Biochemist: The target is the transcription regulator PadR N-terminal domain-containing protein.

Its sequence is: MGNPRMTIPTQLVLRAFLEDPTREMYGLEICEAAGLASGTIHPILARFEGVGWLESQFEEIDPSEQGRPRRRYYHLTPDGIEQARLALANAHTKVGRILGVRPGVAGGAL

The starting minibinder is: MSEEEYERLLRMLEEEFREQAAELRALYSGQIEGARRYGAPGGGLSVAQLKRAYAKQYRALVAEFDELYRALERRRRQ

Predicted complex (target, then binder):
Amino acid sequence: MGNPRMTIPTQLVLRAFLEDPTREMYGLEICEAAGLASGTIHPILARFEGVGWLESQFEEIDPSEQGRPRRRYYHLTPDGIEQARLALANAHTKVGRILGVRPGVAGGAL
Amino acid sequence: MSEEEYERLLRMLEEEFREQAAELRALYSGQIEGARRYGAPGGGLSVAQLKRAYAKQYRALVAEFDELYRALERRRRQ
Repeated sequence: MGNPRMTIPTQLVLRAFLEDPTREMYGLEICEAAGLASGTIHPILARFEGVGWLESQFEEIDPSEQGRPRRRYYHLTPDGIEQARLALANAHTKVGRILGVRPGVAGGAL
Repeated sequence: MSEEEYERLLRMLEEEFREQAAELRALYSGQIEGARRYGAPGGGLSVAQLKRAYAKQYRALVAEFDELYRALERRRRQ
């Protein structure tokens, strides 16, 4: 395991954001993109915000007019984009390291 | 590569697959049980959505390891 720790749910959250690094997502969108329950993603989001990989802000709405609470939107910072890519590149299998095969076999975004 | 080295790497690959598959299954089993017990708390994913997410991630895991098996076989032939 490289540094930082890359549990399966952590990898899924990072991959969800890296599909479009300019996109802002709120909690439900992140759940859908990562395929994870809310209780799983929120500690991950808090950790990444704490280390400066994500930033968030509340949307500017009037909750009584919209009939719902304000949403908190998250986005990758420039440092977060670079660090997430490095972390995922280092999160590969022991055999994959020996064979020199890149983790994440999908030919997706950089 | 020697036949002994090939067999060692193959066993390691099979072990890694089993470990990651078990972790993935445990992750989603816990999330699905939570969704059944408490509903979709905080507007999260339903049981059906979580089952579909698990299936997608399992297929991705299989595809990743299939590529590793193919890479190992290519190295064996060289």

Structural biologist: Every structure and outcome we discuss is a computed prediction, not a measurement.

Biochemist: The first step is L45W, in the loop between the binder's two helices. How does it compare with the start, our baseline?

Structural biologist: It ranks far lower. Binder L45 nestles against target C31, E32, G35 and L36, where a helix gives way to a loop. With tryptophan, the binder cannot be placed reliably, so there are no new contacts to interpret. The large double ring may not fit where leucine does.

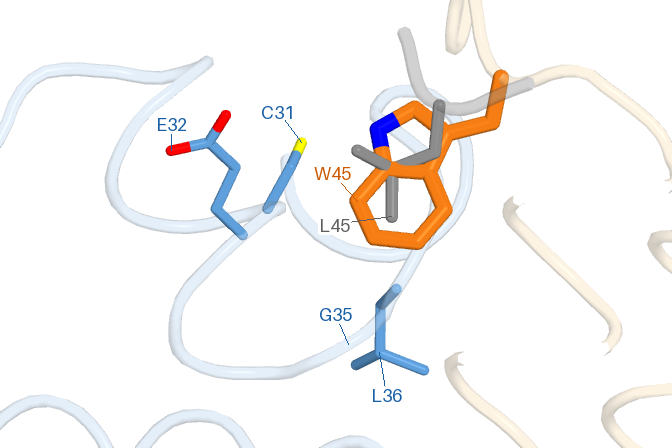
L45W beside target C31, E32, G35 and L36, with the old side chain gray, the new one orange and target residues blue. Only one of the repeated predictions is pictured each time, with dashes for its possible hydrogen bonds; the text follows the consensus of the predictions, so the two can differ.

Biochemist: What about L45R at the same position?

Structural biologist: That also ranks far lower, and again no dependable bound structure emerges. Arginine puts a long, charged side chain where a compact, nonpolar one meets the target, and partly burying that charge is probably costly. The baseline keeps L45.

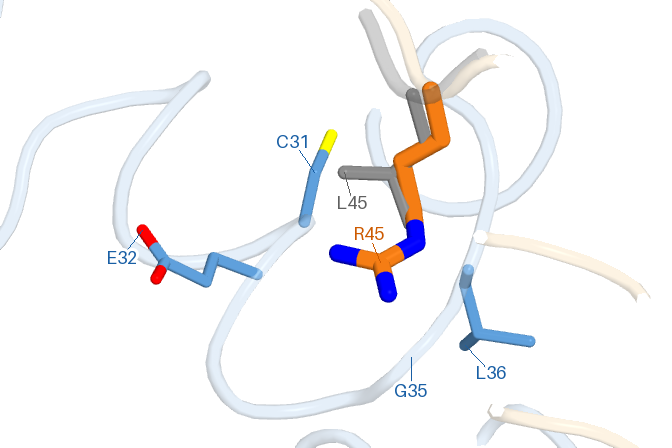
L45R with target C31, E32, G35 and L36.

Biochemist: How does E16L, in the binder's first helix, fare?

Structural biologist: It ranks lower. Binder E16 lies against target T93 and K94 and hydrogen bonds to the backbone of K94 and V95. They begin a helix, where exposed backbone NH groups typically welcome a carboxylate. Leucine retains only the T93 contact, and binder F65 and L68 also lose touch with T93. The missing hydrogen bonds are the likely cost.

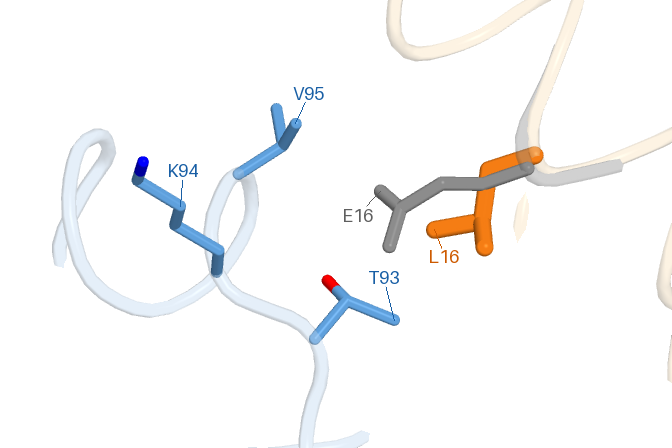
E16L with target T93, K94 and V95.

Biochemist: And M12E, one turn earlier in that helix?

Structural biologist: The ranking is about the same, so M12 stays. Methionine rests on target V95, whereas glutamate only grazes it. Elsewhere, binder L9 loses target I98 and binder L68 loses target T93, while binder R75 gains a hydrogen bond to the I98 backbone. Either these shifts offset one another or the methionine contributes little.

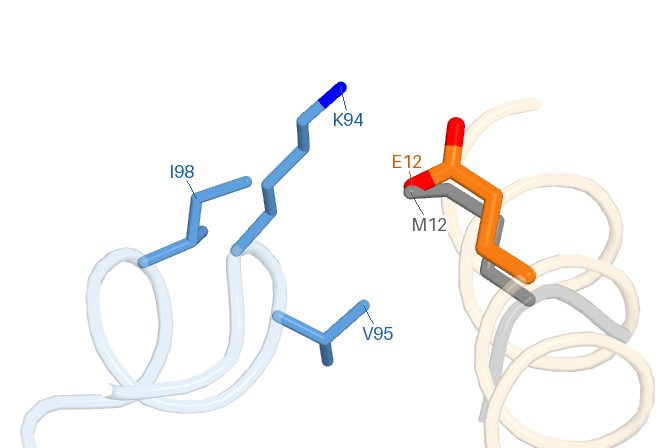
M12E near target K94, V95 and I98.

Biochemist: What happens with E64Y, in the binder's second helix?

Structural biologist: It ranks higher and becomes the baseline. Glutamate touches target V105, while tyrosine lies along V101, P103 and G104 in the same target loop and hydrogen bonds to the backbone of R102. A broad ring with a polar tip plausibly suits this mix of nonpolar surface and accessible backbone. Binder L50, E67 and A71 also gain contacts with target A37, V101 and L99, respectively, although binder F65 and L68 let go of target T93.

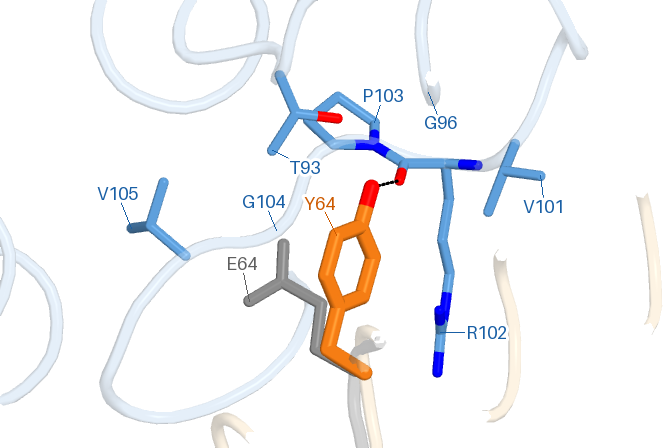
E64Y with target residues including V101, R102, P103, G104 and V105.

Biochemist: With Y64 carried forward, what does E33R in the first helix do?

Structural biologist: It leaves the ranking essentially unchanged and is not kept. Neither glutamate nor arginine makes a lasting contact with the target here, which probably explains why reversing the charge matters so little.

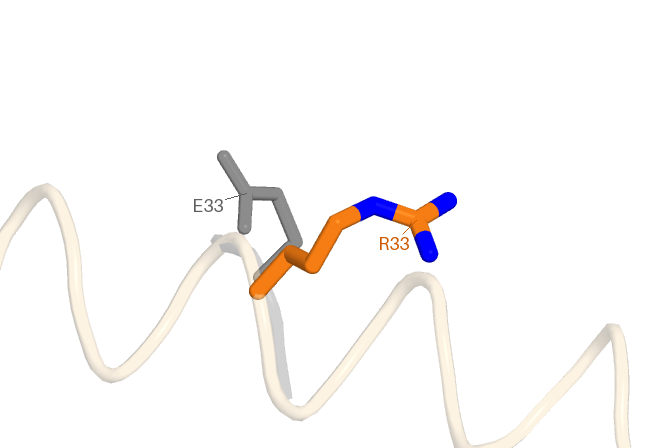
E33R, with no target residue near enough to draw.

Biochemist: The next step is A60V, in the second helix. Where does it land?

Structural biologist: About level with the baseline, so alanine remains. Binder A60 sits against target G107, and valine only brushes that residue. The extra nonpolar bulk seems to find nothing useful to cover.

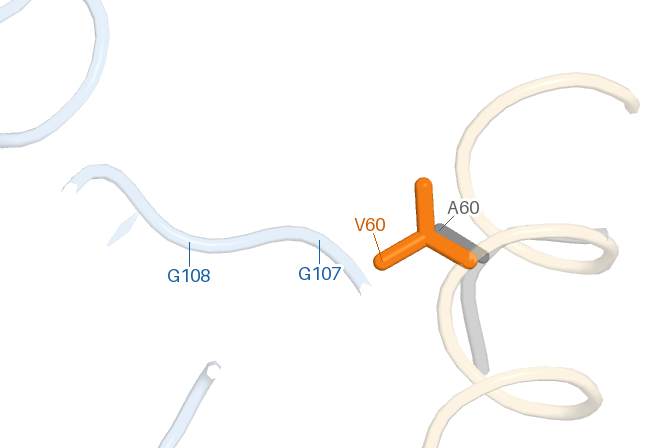
A60V beside target G107 and G108.

Biochemist: And A60P instead?

Structural biologist: This one ranks lower. Proline keeps the contact with target G107 and adds L110, while binder L27 gains target L36. However, binder Y64 loses its hydrogen bond to target R102 and its contact with G104. Binder L50 also loses target A37, but that happens with A60V too, without an evident penalty. Proline lacks the backbone NH that a helix relies on, so it may distort this stretch and unsettle Y64, one turn away.

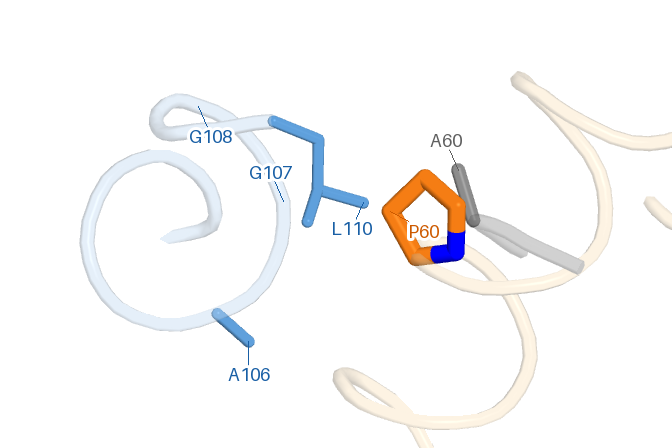
A60P with target A106, G107, G108 and L110.

Biochemist: Back in the first helix, how does Q20L compare?

Structural biologist: It ranks higher, and L20 joins Y64 in the baseline. The contacts do not explain why: glutamine only skims target I8, T93 and A106, and leucine only skims I8 and T93. Leucine might stabilize the binder's helix or sit more comfortably in a partly sheltered space, but that is conjecture.

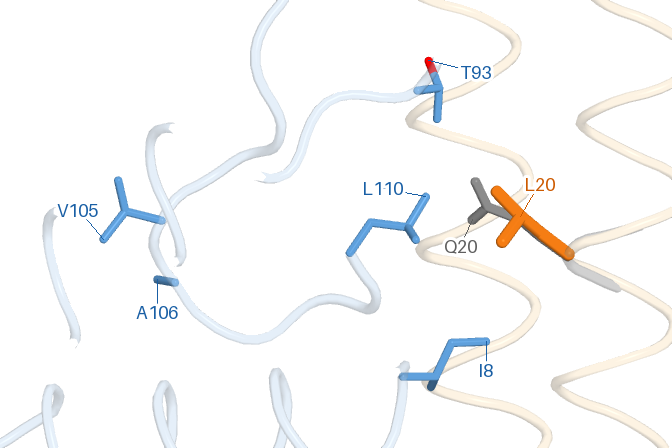
Q20L with target I8, T93, V105, A106 and L110.

Biochemist: What comes of P41E, in the binder's loop?

Structural biologist: There is no appreciable change in rank, and P41 stays. Neither residue engages the target consistently. The loop apparently tolerates both losing proline's rigidity and gaining a charge at this spot.

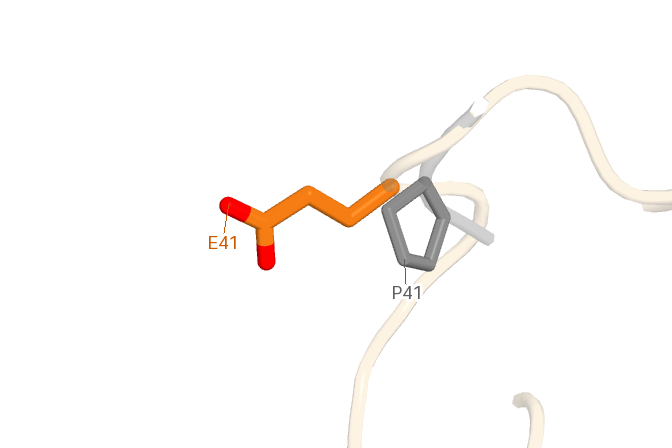
P41E, with no target residue within drawing range.

Biochemist: How about Y28I, in the first helix?

Structural biologist: The design ranks lower. Binder Y28 leans on target G35 and hydrogen bonds to its backbone, whereas isoleucine has no persistent contact. Glycine leaves its backbone accessible, and tyrosine's reach and hydroxyl seem well matched to it. Binder Q57 picks up hydrogen bonds to the backbone of target A34 and G35, but these evidently do not compensate.

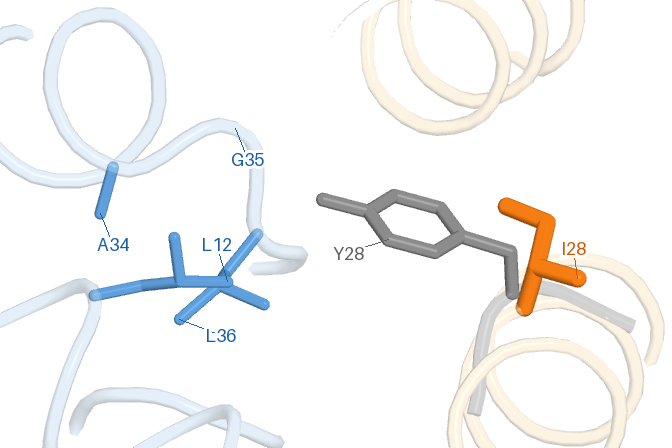
Y28I near target L12, A34, G35 and L36.

Biochemist: What is the result of L9D, near the start of that helix?

Structural biologist: It ranks lower than the baseline. Binder L9 makes a hydrophobic contact with target I98, while aspartate hardly reaches I98 or V95. A short, charged side chain is probably a poor partner for those nonpolar residues, and aspartate is also less favorable in a helix.

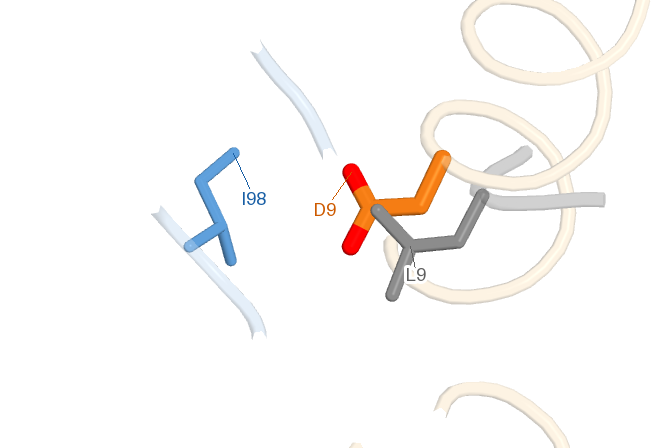
L9D beside target I98.

Biochemist: L45R comes up again, now with Y64 and L20 in place. How does it do?

Structural biologist: Once more it ranks far lower, though this time there is a structure to read. Arginine keeps leucine's contacts with target C31, G35 and L36, loses the one with E32, and hydrogen bonds to the C31 backbone. That bond apparently cannot replace leucine's nonpolar fit. Together with L45W, this suggests that both size and chemistry matter here.

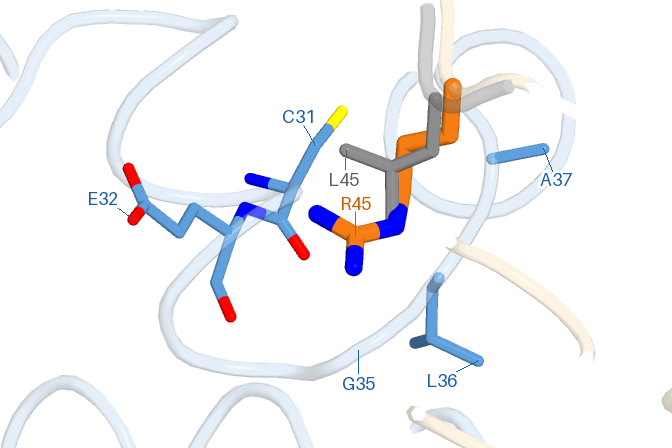
L45R with target C31, E32, G35, L36 and A37.

Biochemist: And E33A, in the first helix?

Structural biologist: It ranks about even, so E33 is retained. Alanine, like glutamate, has no stable contact with the target. Acidic, basic and small side chains all fare alike, suggesting that this position has little say in the interface.

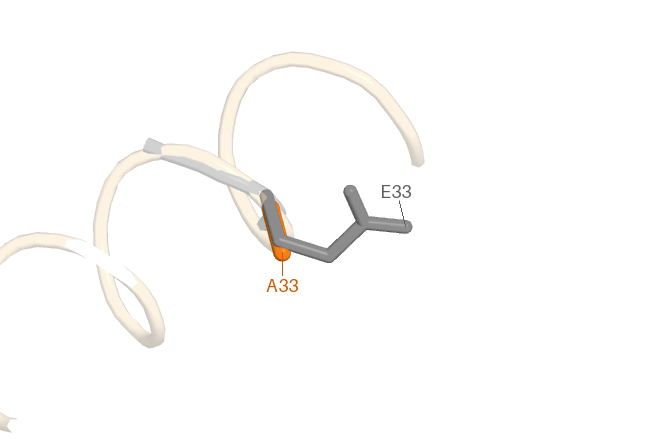
E33A, with no target residue close enough to show.

Biochemist: Where does E16I, in the same helix, rank?

Structural biologist: Lower than the baseline. Isoleucine touches target T93 but gives up glutamate's contact with K94 and its hydrogen bonds to the K94 and V95 backbone. Binder L9 also loses target I98. Leucine and isoleucine both fall short here, which points to a need for a hydrogen bond acceptor.

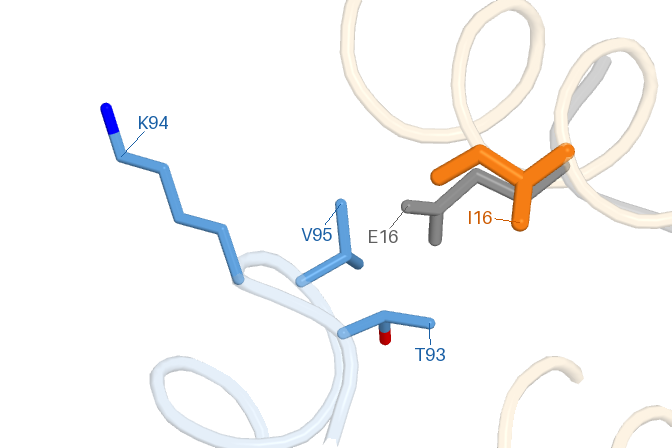
E16I with target T93, K94 and V95.

Biochemist: What does G43A do in the binder's loop?

Structural biologist: It ranks higher and is carried into the baseline. Binder G43 has only glancing contact with target L28 and C31, while A43 forms a backbone-to-backbone hydrogen bond with target S38. A methyl group cannot make that bond itself, so the effect is presumably indirect. Alanine is less flexible than glycine and may favor a loop shape that presents its backbone to the target.

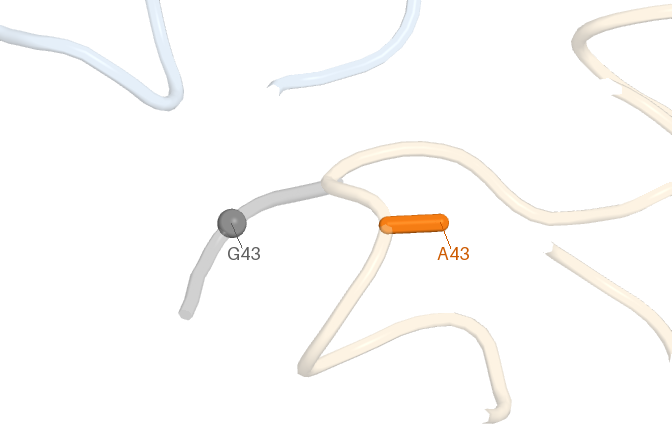
G43A, with the old binder overlaid on the new pose and no target residue near enough to draw.

Biochemist: How does R75E, toward the end of the second helix, compare?

Structural biologist: The rank holds roughly steady, and R75 stays. In this baseline, arginine rests against target L99 and hydrogen bonds to the backbone of I98. Glutamate loses that bond and scarcely meets L99, so these contacts appear dispensable, perhaps because they lie at the edge of the interface.

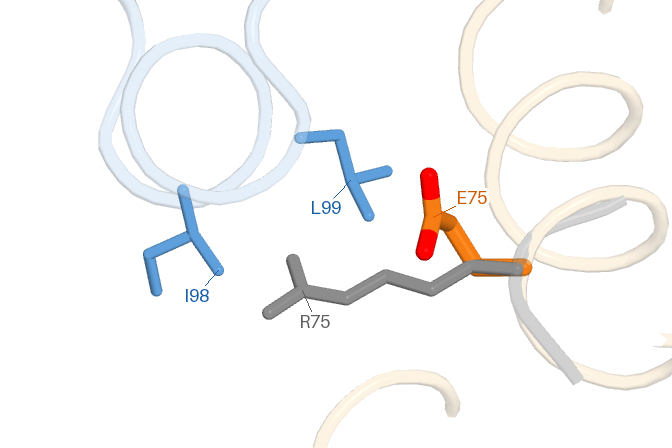
R75E beside target I98 and L99.

Biochemist: Which variant ranks highest overall?

Structural biologist: The one carrying Q20L+G43A+E64Y. It ranks far higher than the start, and its interface is predicted with confidence.

Its sequence is: MSEEEYERLLRMLEEEFRELAAELRALYSGQIEGARRYGAPGAGLSVAQLKRAYAKQYRALVAYFDELYRALERRRRQ

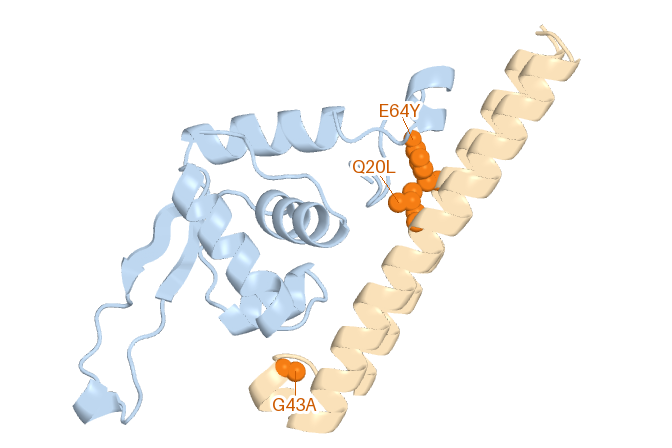
The whole final complex, with the target pale blue, the binder pale orange and side chains that differ from the start as orange spheres.

Biochemist: So what does this target want from a binder?

Structural biologist: The predictions favor fitted nonpolar contacts combined with hydrogen bonds to the target's backbone, in two main regions. Around target C31 to S38, they favor leucine at binder position 45, tyrosine at 28 to reach target G35, and alanine over glycine at 43. Binder Q31 also hydrogen bonds to target A37 and T40, though no edit tests its importance.

Along target T93 to G104, they favor an acceptor such as glutamate at binder position 16, a hydrophobic residue such as leucine at 9, and tyrosine at 64 to lie along the target loop. Leucine is also preferred to glutamine at binder position 20, for reasons the contacts leave open.

Binder positions 12, 33, 41 and 75 tolerate the edits tried, and 60 accepts valine. The predictions disfavor a bulky or charged replacement at 45 most strongly, and they also argue against nonpolar side chains at 16, isoleucine at 28, aspartate at 9 and proline within the helix at 60.